Mutating a minibinder against a DUF692 domain-containing protein

The site on this DUF692 domain-containing protein from Streptosporangiaceae posed a mixed chemical problem. Its strands offered backbone groups for hydrogen bonding, its helices presented nonpolar side chains, and acidic residues lay close by. A 78-residue minibinder had to accommodate all of these at once. The structures and binding effects described here were predicted by a model, and none is an experimental finding.

Target sequence: GLAAGPLLPVPGPRAALSVVAANVRRAQAALPVPLALENVAALFGWPEDEMTEAQFLGELVEMTGVGLLVDVANLYTNQVNLGLSATGALDGLPLSELAYVHVAGGHSHHGVWHDTHTAHVPGEVLDILSELCARVDPPGVLLEWDDDYPSDAALEAELGRVRGAMARV

Starting binder sequence: RRYLATNARAFAALTITPIRDKEGKRLFKFKITIFPPFKDDDDDDDDDDNVDVRAITEEFVVDEDGELIKFSPSISIS

In each round a script mutated the template, meaning the best design so far. Mutated residues always belong to the binder, and their contact partners to the target.

Round 1 combined R2L, I16L and D63E. Binder R2 had formed a salt bridge with target D152, I16 had rested against V20 and F56, and D63 had grazed V19. The calculation disfavored the set. L2 paired its backbone with target W145 and touched Y149, L16 kept only V20, and E63 stayed peripheral. Losing the salt bridge or the F56 contact may have been responsible, the latter because leucine branches differently from isoleucine.

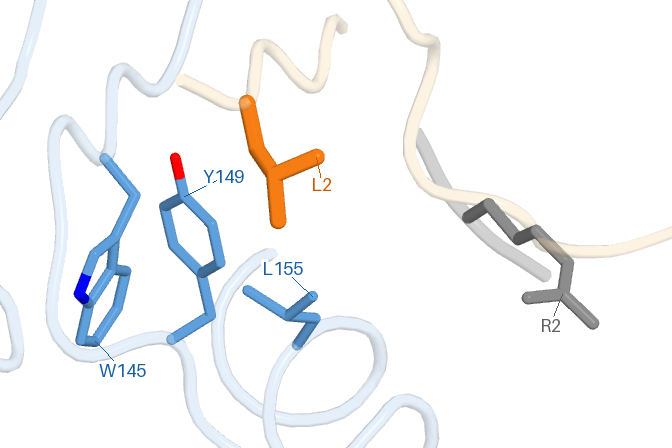
R2L near target W145, Y149 and L155, with the old binder laid onto the new pose, the old side chain gray, the new one orange and target residues blue. Only one of the repeated predictions is pictured each time, with dashes for its possible hydrogen bonds; only those that persist from model to model count as bonds in the text.

Round 2 tried T6R, F11Y and F28H. T6 had contacted target P139 and G140, F11 had lain against L69, Y100 and H102, and F28 had covered A16 and V20. The result was computed to be about neutral, and the template stayed. R6 formed a salt bridge with target D137 and Y11 hydrogen-bonded to H102, while H28 lost A16, so gains and losses may have canceled.

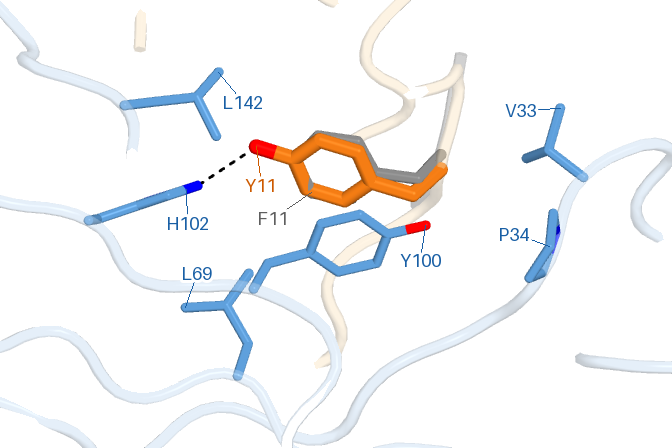
F11Y among target L69, Y100, H102 and L142.

In round 3, R2K and I16H replaced the arginine paired with target D152 and the isoleucine on V20 and F56. This was computed to be unfavorable. The binder shifted, K2 paired with target E144 instead, and H16 lost F56. A polar ring probably suited that nonpolar patch poorly, though its effect was not isolated.

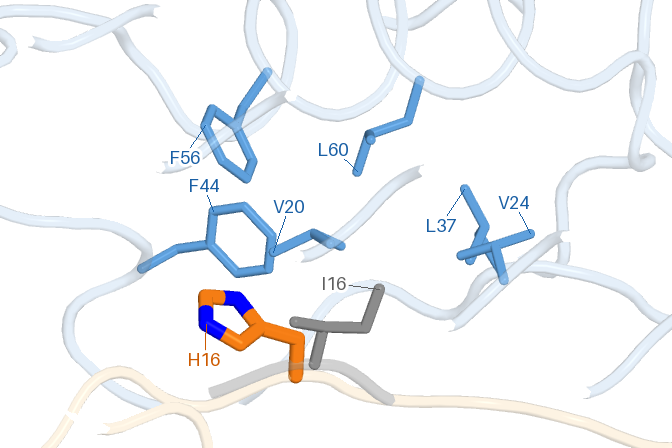
I16H near target V20, V24, L37 and F56.

Round 4 made L14K and F28W. L14 had nestled among target V24, L35 and L37, and F28 had touched A16 and V20. The calculation strongly disfavored the pair. No reliable bound structure emerged, so there were no contacts to interpret, but burying a lysine charge among hydrocarbon side chains was a likely cost.

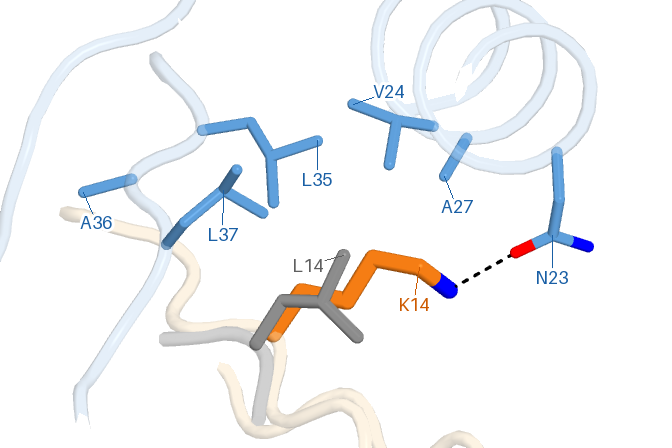
L14K near target V24, L35 and L37.

Round 5 introduced A10S, A13L and P18I. Both alanines had only brushed the target, whereas P18 had lain on its loop at F44, G45 and W46. The prediction hardly moved, and the mutations were dropped. S10 remained marginal, L13 reached target L69 and I18 lost F44, perhaps an even trade.

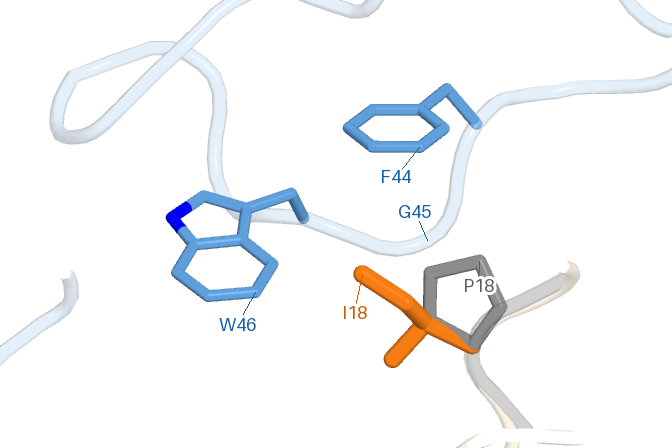
P18I beside target F44, G45 and W46.

Round 6 made F60W and I75D, at positions that had lacked any consistent target contact. The pair was favored by the calculation and entered the template. W60 hydrogen-bonded to target N23 and leaned on A27, while D75 stayed unengaged. Tryptophan's longer reach and ring NH offered a plausible explanation, although neither mutation was tested alone.

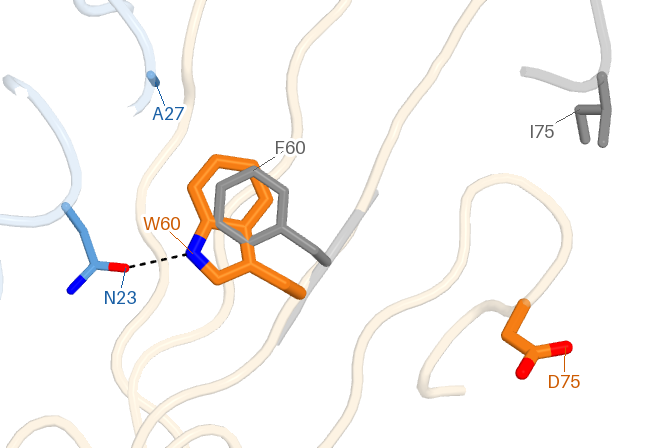
F60W and I75D, with target N23 and A27.

Round 7 brought T6I, N7G and N50E. In the new template T6 only skimmed target P139, G140 and V141, and neither asparagine had a lasting partner. The calculation was essentially indifferent, so none was kept. I6 paired its backbone with target V141 and met L159, V162 and R163, while G7 and E50 made little or no contact. The contacts did not explain why the added packing brought no gain.

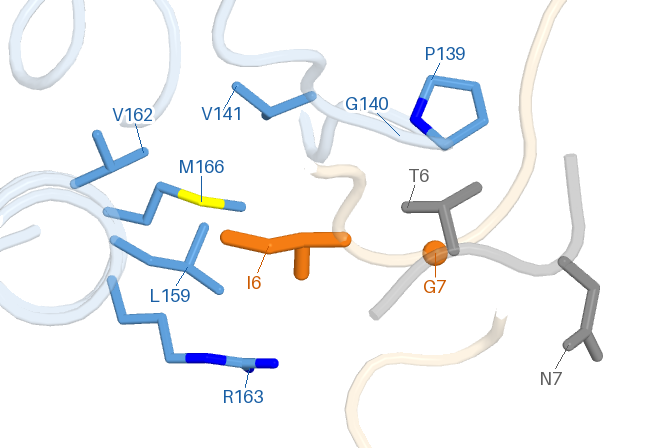
T6I and N7G near target P139, V141, L159, V162 and R163.

Round 8 tested T6A, F30M and D44N. F30 had pressed against target V20 and N23, T6 had been marginal, and D44 had lacked a partner. These mutations were disfavored by the calculation. M30 retained only N23, and neither A6 nor N44 held a contact. A flexible methionine may have covered the target helix less well than a flat ring.

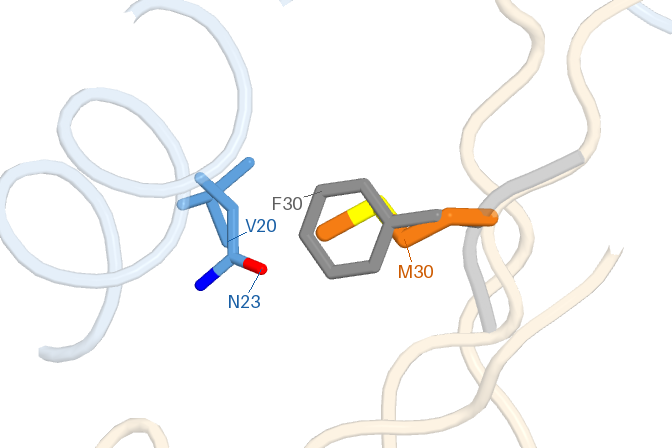
F30M beside target V20 and N23.

Round 9 combined T15N, F28W and R54K. T15 had touched target E38 and V40, F28 had spanned A16, V20 and W46, and R54 had no regular contact. The computed effect was negligible, leaving the template in place. N15 hydrogen-bonded to E38 and W28 added P13 and F56, while binder P18 lost target F44. Tolerance of W28 here pointed to L14K as the likelier problem in round 4.

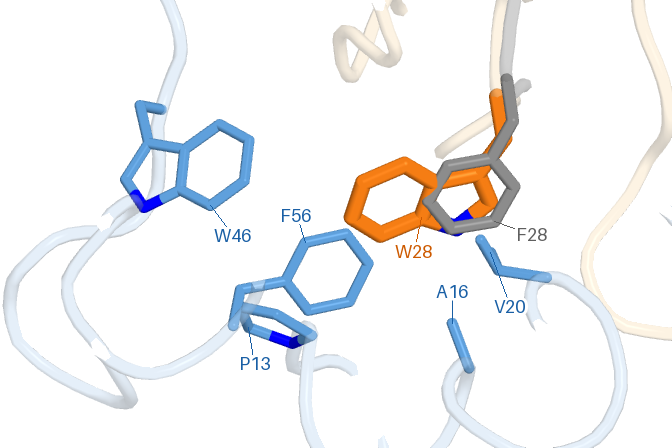
F28W among target P13, A16, V20, W46 and F56.

In round 10, T15Q and E64D changed the threonine on target E38 and V40 and a glutamate that grazed V19. The calculation found little difference, and neither was adopted. Q15 kept the same partners and D64 touched target P11, suggesting latitude at both positions.

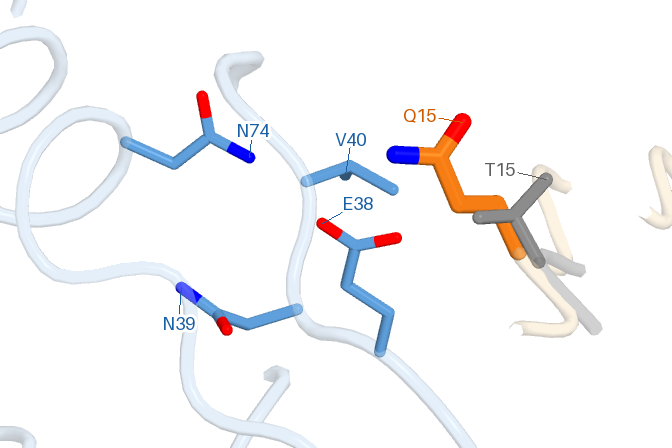
T15Q near target E38, N39, V40 and N74.

Round 11 paired R2Y with L14M. In this template R2 lay against target L155, and L14 still sat among V24, L35 and L37. The pair was computed to be roughly neutral and was not retained. Y2 moved to target L142 and E144. M14 preserved leucine's packing and backbone bonds, probably because it was similarly nonpolar and close in size.

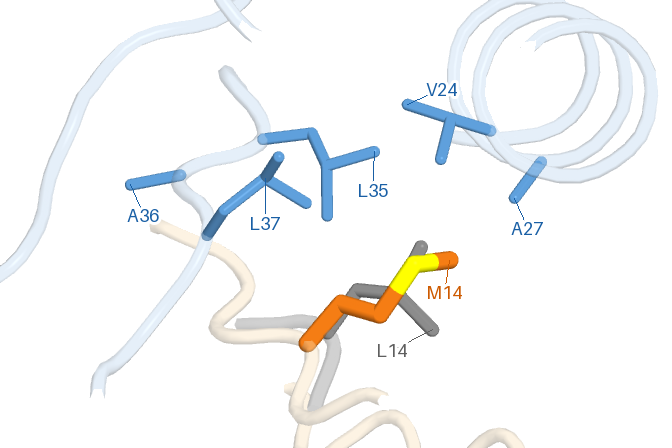
L14M among target V24, A27, L35 and L37.

Round 12 made T6I, F11Y and T17Q. T6 had skimmed target P139 through V141, F11 had rested on L69 and Y100, and T17 had brushed V40. The combination was computed to be favorable and became the template. I6 bonded to the V141 backbone and packed against L159, V162 and R163, Y11 hydrogen-bonded to H102, and Q17 settled on V40. T6I and F11Y had each appeared in a neutral round, so the gain may have needed this combination, or been masked earlier by other mutations.

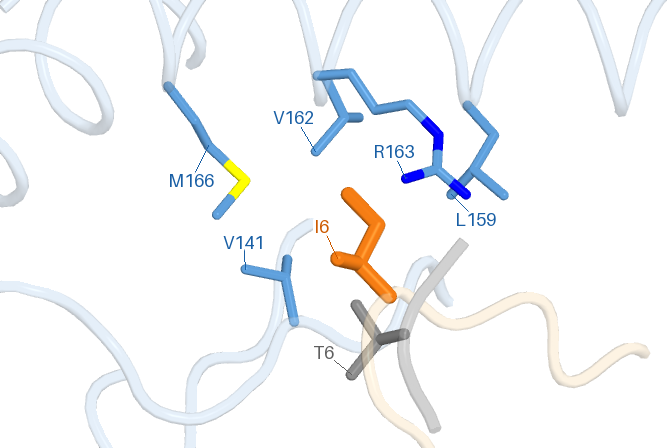
T6I near target V141, L159, V162 and R163, with the old binder laid onto the new pose.

Round 13 tried Y3A and E64Q. Y3 had touched target L142, and E64 had grazed A16 and V19. The calculation showed no real preference, and the template stood. A3 still reached L142 and Q64 met A16, so the tyrosine ring appeared dispensable.

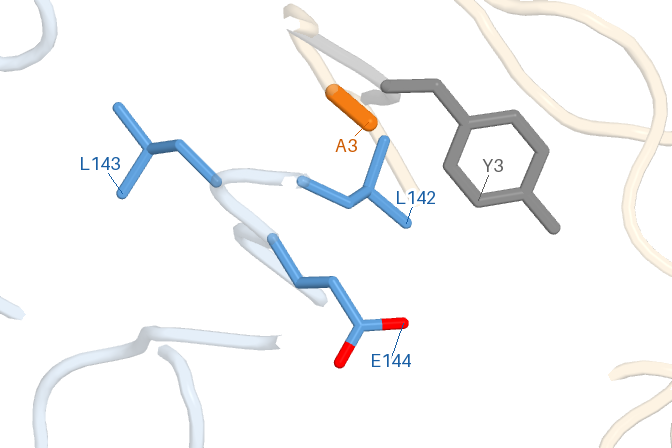
Y3A beside target L142, L143 and E144.

Round 14 introduced N7F, L14Y and Q17F. N7 had hydrogen-bonded to target Y100 and P139, L14 had occupied the V24, L35 and L37 patch, and Q17 had lain on V40. The set was computed to be highly unfavorable. F7 lost the P139 hydrogen bond, and F17 stayed on V40. Y14 kept leucine's contacts and added A27, but binder Y11 lost target L69 and binder A12 lost target L31 and L35. The bulky tyrosine may have lifted the adjoining stretch of binder strand.

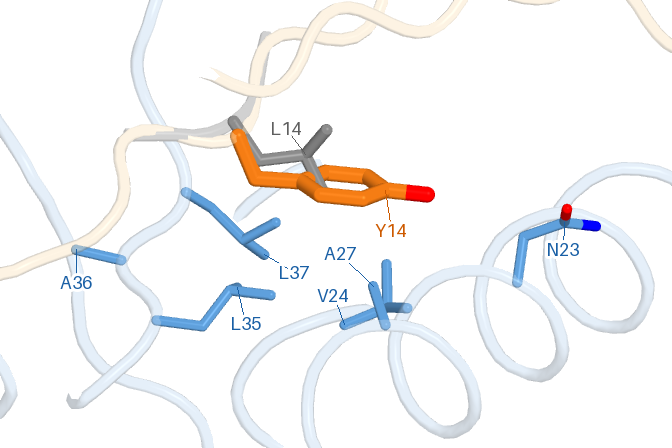
L14Y among target V24, A27, L35 and L37.

Round 15 made R1L and Y11A. R1 had formed a salt bridge with target D146, and Y11 had covered L69, Y100 and H102. The calculation disfavored this pair. L1 still touched D146 but could not pair with its charge, A11 reached only V33, and binder N7 and R9 lost target Y100. Removing the ring, the charge or both could account for the result.

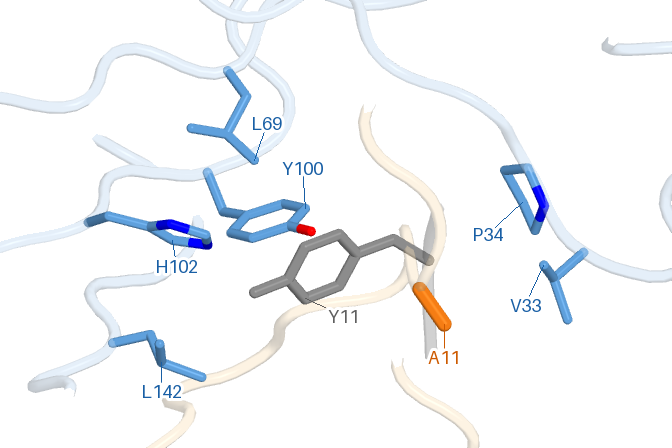
Y11A near target V33, L69, Y100 and H102.

Round 16 combined L4M, I6K and F30Q. L4 and I6 had paired with the target backbone at L143 and V141 and packed around L159, while F30 had covered V20 and N23. The variant was heavily disfavored by the calculation. The binder shifted, M4 lost its backbone pairing, K6 turned toward target D137, and Q30 lost steady contact. R6 had reached D137 without a net penalty in round 2, so the damage probably reflected losing several nonpolar anchors together.

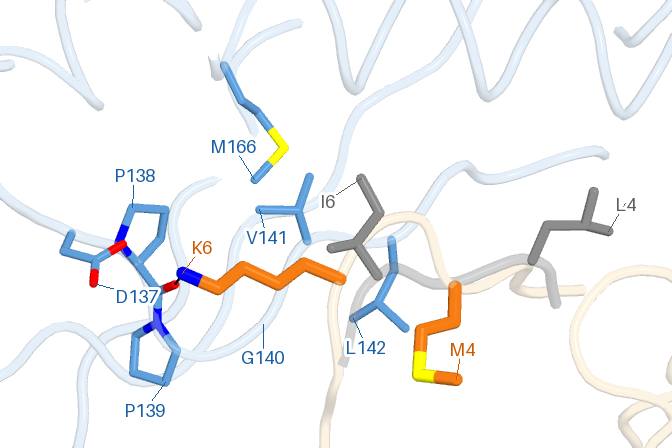
I6K and L4M near target D137, P138, V141 and M166.

Round 17 tested R2Y, R26M and D63W. In this template R2 formed a salt bridge with target D152, R26 lay on W46, and D63 grazed V19. The outcome was computed to be unfavorable. Y2 kept arginine's other contacts but not the salt bridge, M26 left W46, and W63 stayed peripheral. Binder W60 also lost its bond to target N23, and any of these losses may have contributed.

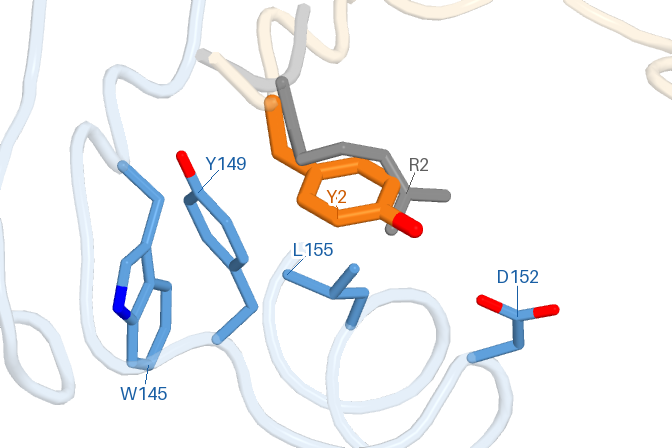
R2Y near target W145, Y149, D152 and L155.

In round 18, R1N and T15F replaced the arginine paired with target D146 and the threonine on E38 and V40. The calculation neither favored nor disfavored them, and the template was kept. N1 hydrogen-bonded to D146, perhaps standing in for the salt bridge, while F15 retained V40.

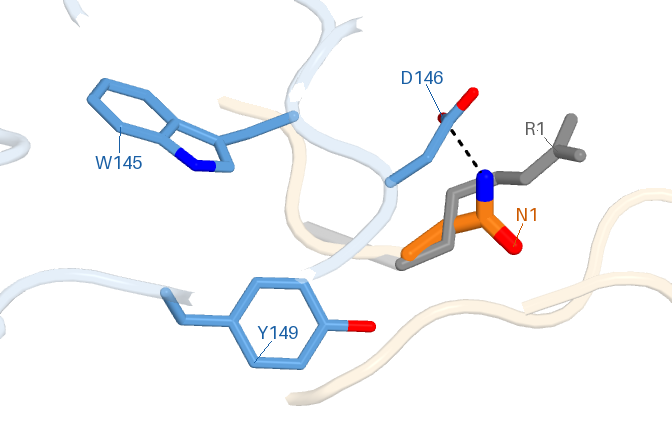
R1N beside target W145, D146 and Y149.

The best design overall came from round 12 and carried T6I, F11Y, T17Q, F60W and I75D. The calculation strongly favored it over the start, and its interface was predicted with confidence.

Final binder sequence: RRYLAINARAYAALTIQPIRDKEGKRLFKFKITIFPPFKDDDDDDDDDDNVDVRAITEEWVVDEDGELIKFSPSDSIS

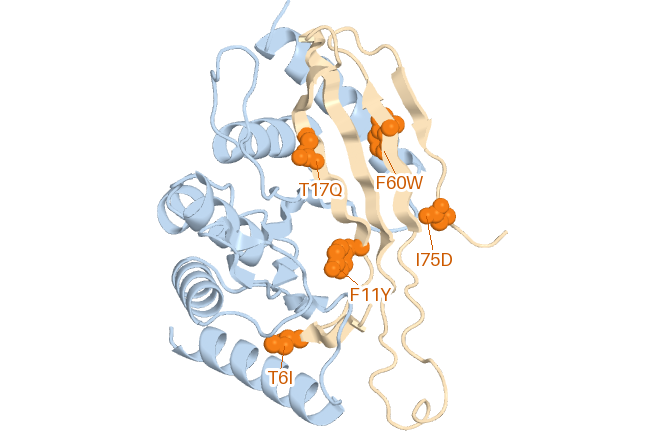
The whole final complex, with the target pale blue, the binder pale orange and side chains that differ from the start as orange spheres.

The predictions favored a binder that paired its strands with the target backbone and laid nonpolar side chains against the neighboring helices. Binder R2, L4 and I6 paired with target W145, L143 and V141, while binder A12 and L14 paired with target P34, A36 and E38. Because mutations came in groups, individual preferences remained inferences. On the binder, they pointed to aliphatic residues at 4 and 6, leucine or methionine at 14, isoleucine at 16 and phenylalanine at 30. Rings able to hydrogen-bond suited positions 11 and 60, with tyrosine facing target H102 and tryptophan facing target N23. Arginine or asparagine at 1 and arginine at 2 complemented target D146 and D152, whereas binder positions 3, 15 and 28 accepted varied side chains.

The predictions argued against a charge or a bulky ring at binder position 14, polar replacements at 16 or 30, and removal of the ring at 11. Extra contacts alone often brought no computed gain, and the favored designs added packing and hydrogen bonds while keeping the main nonpolar anchors seated.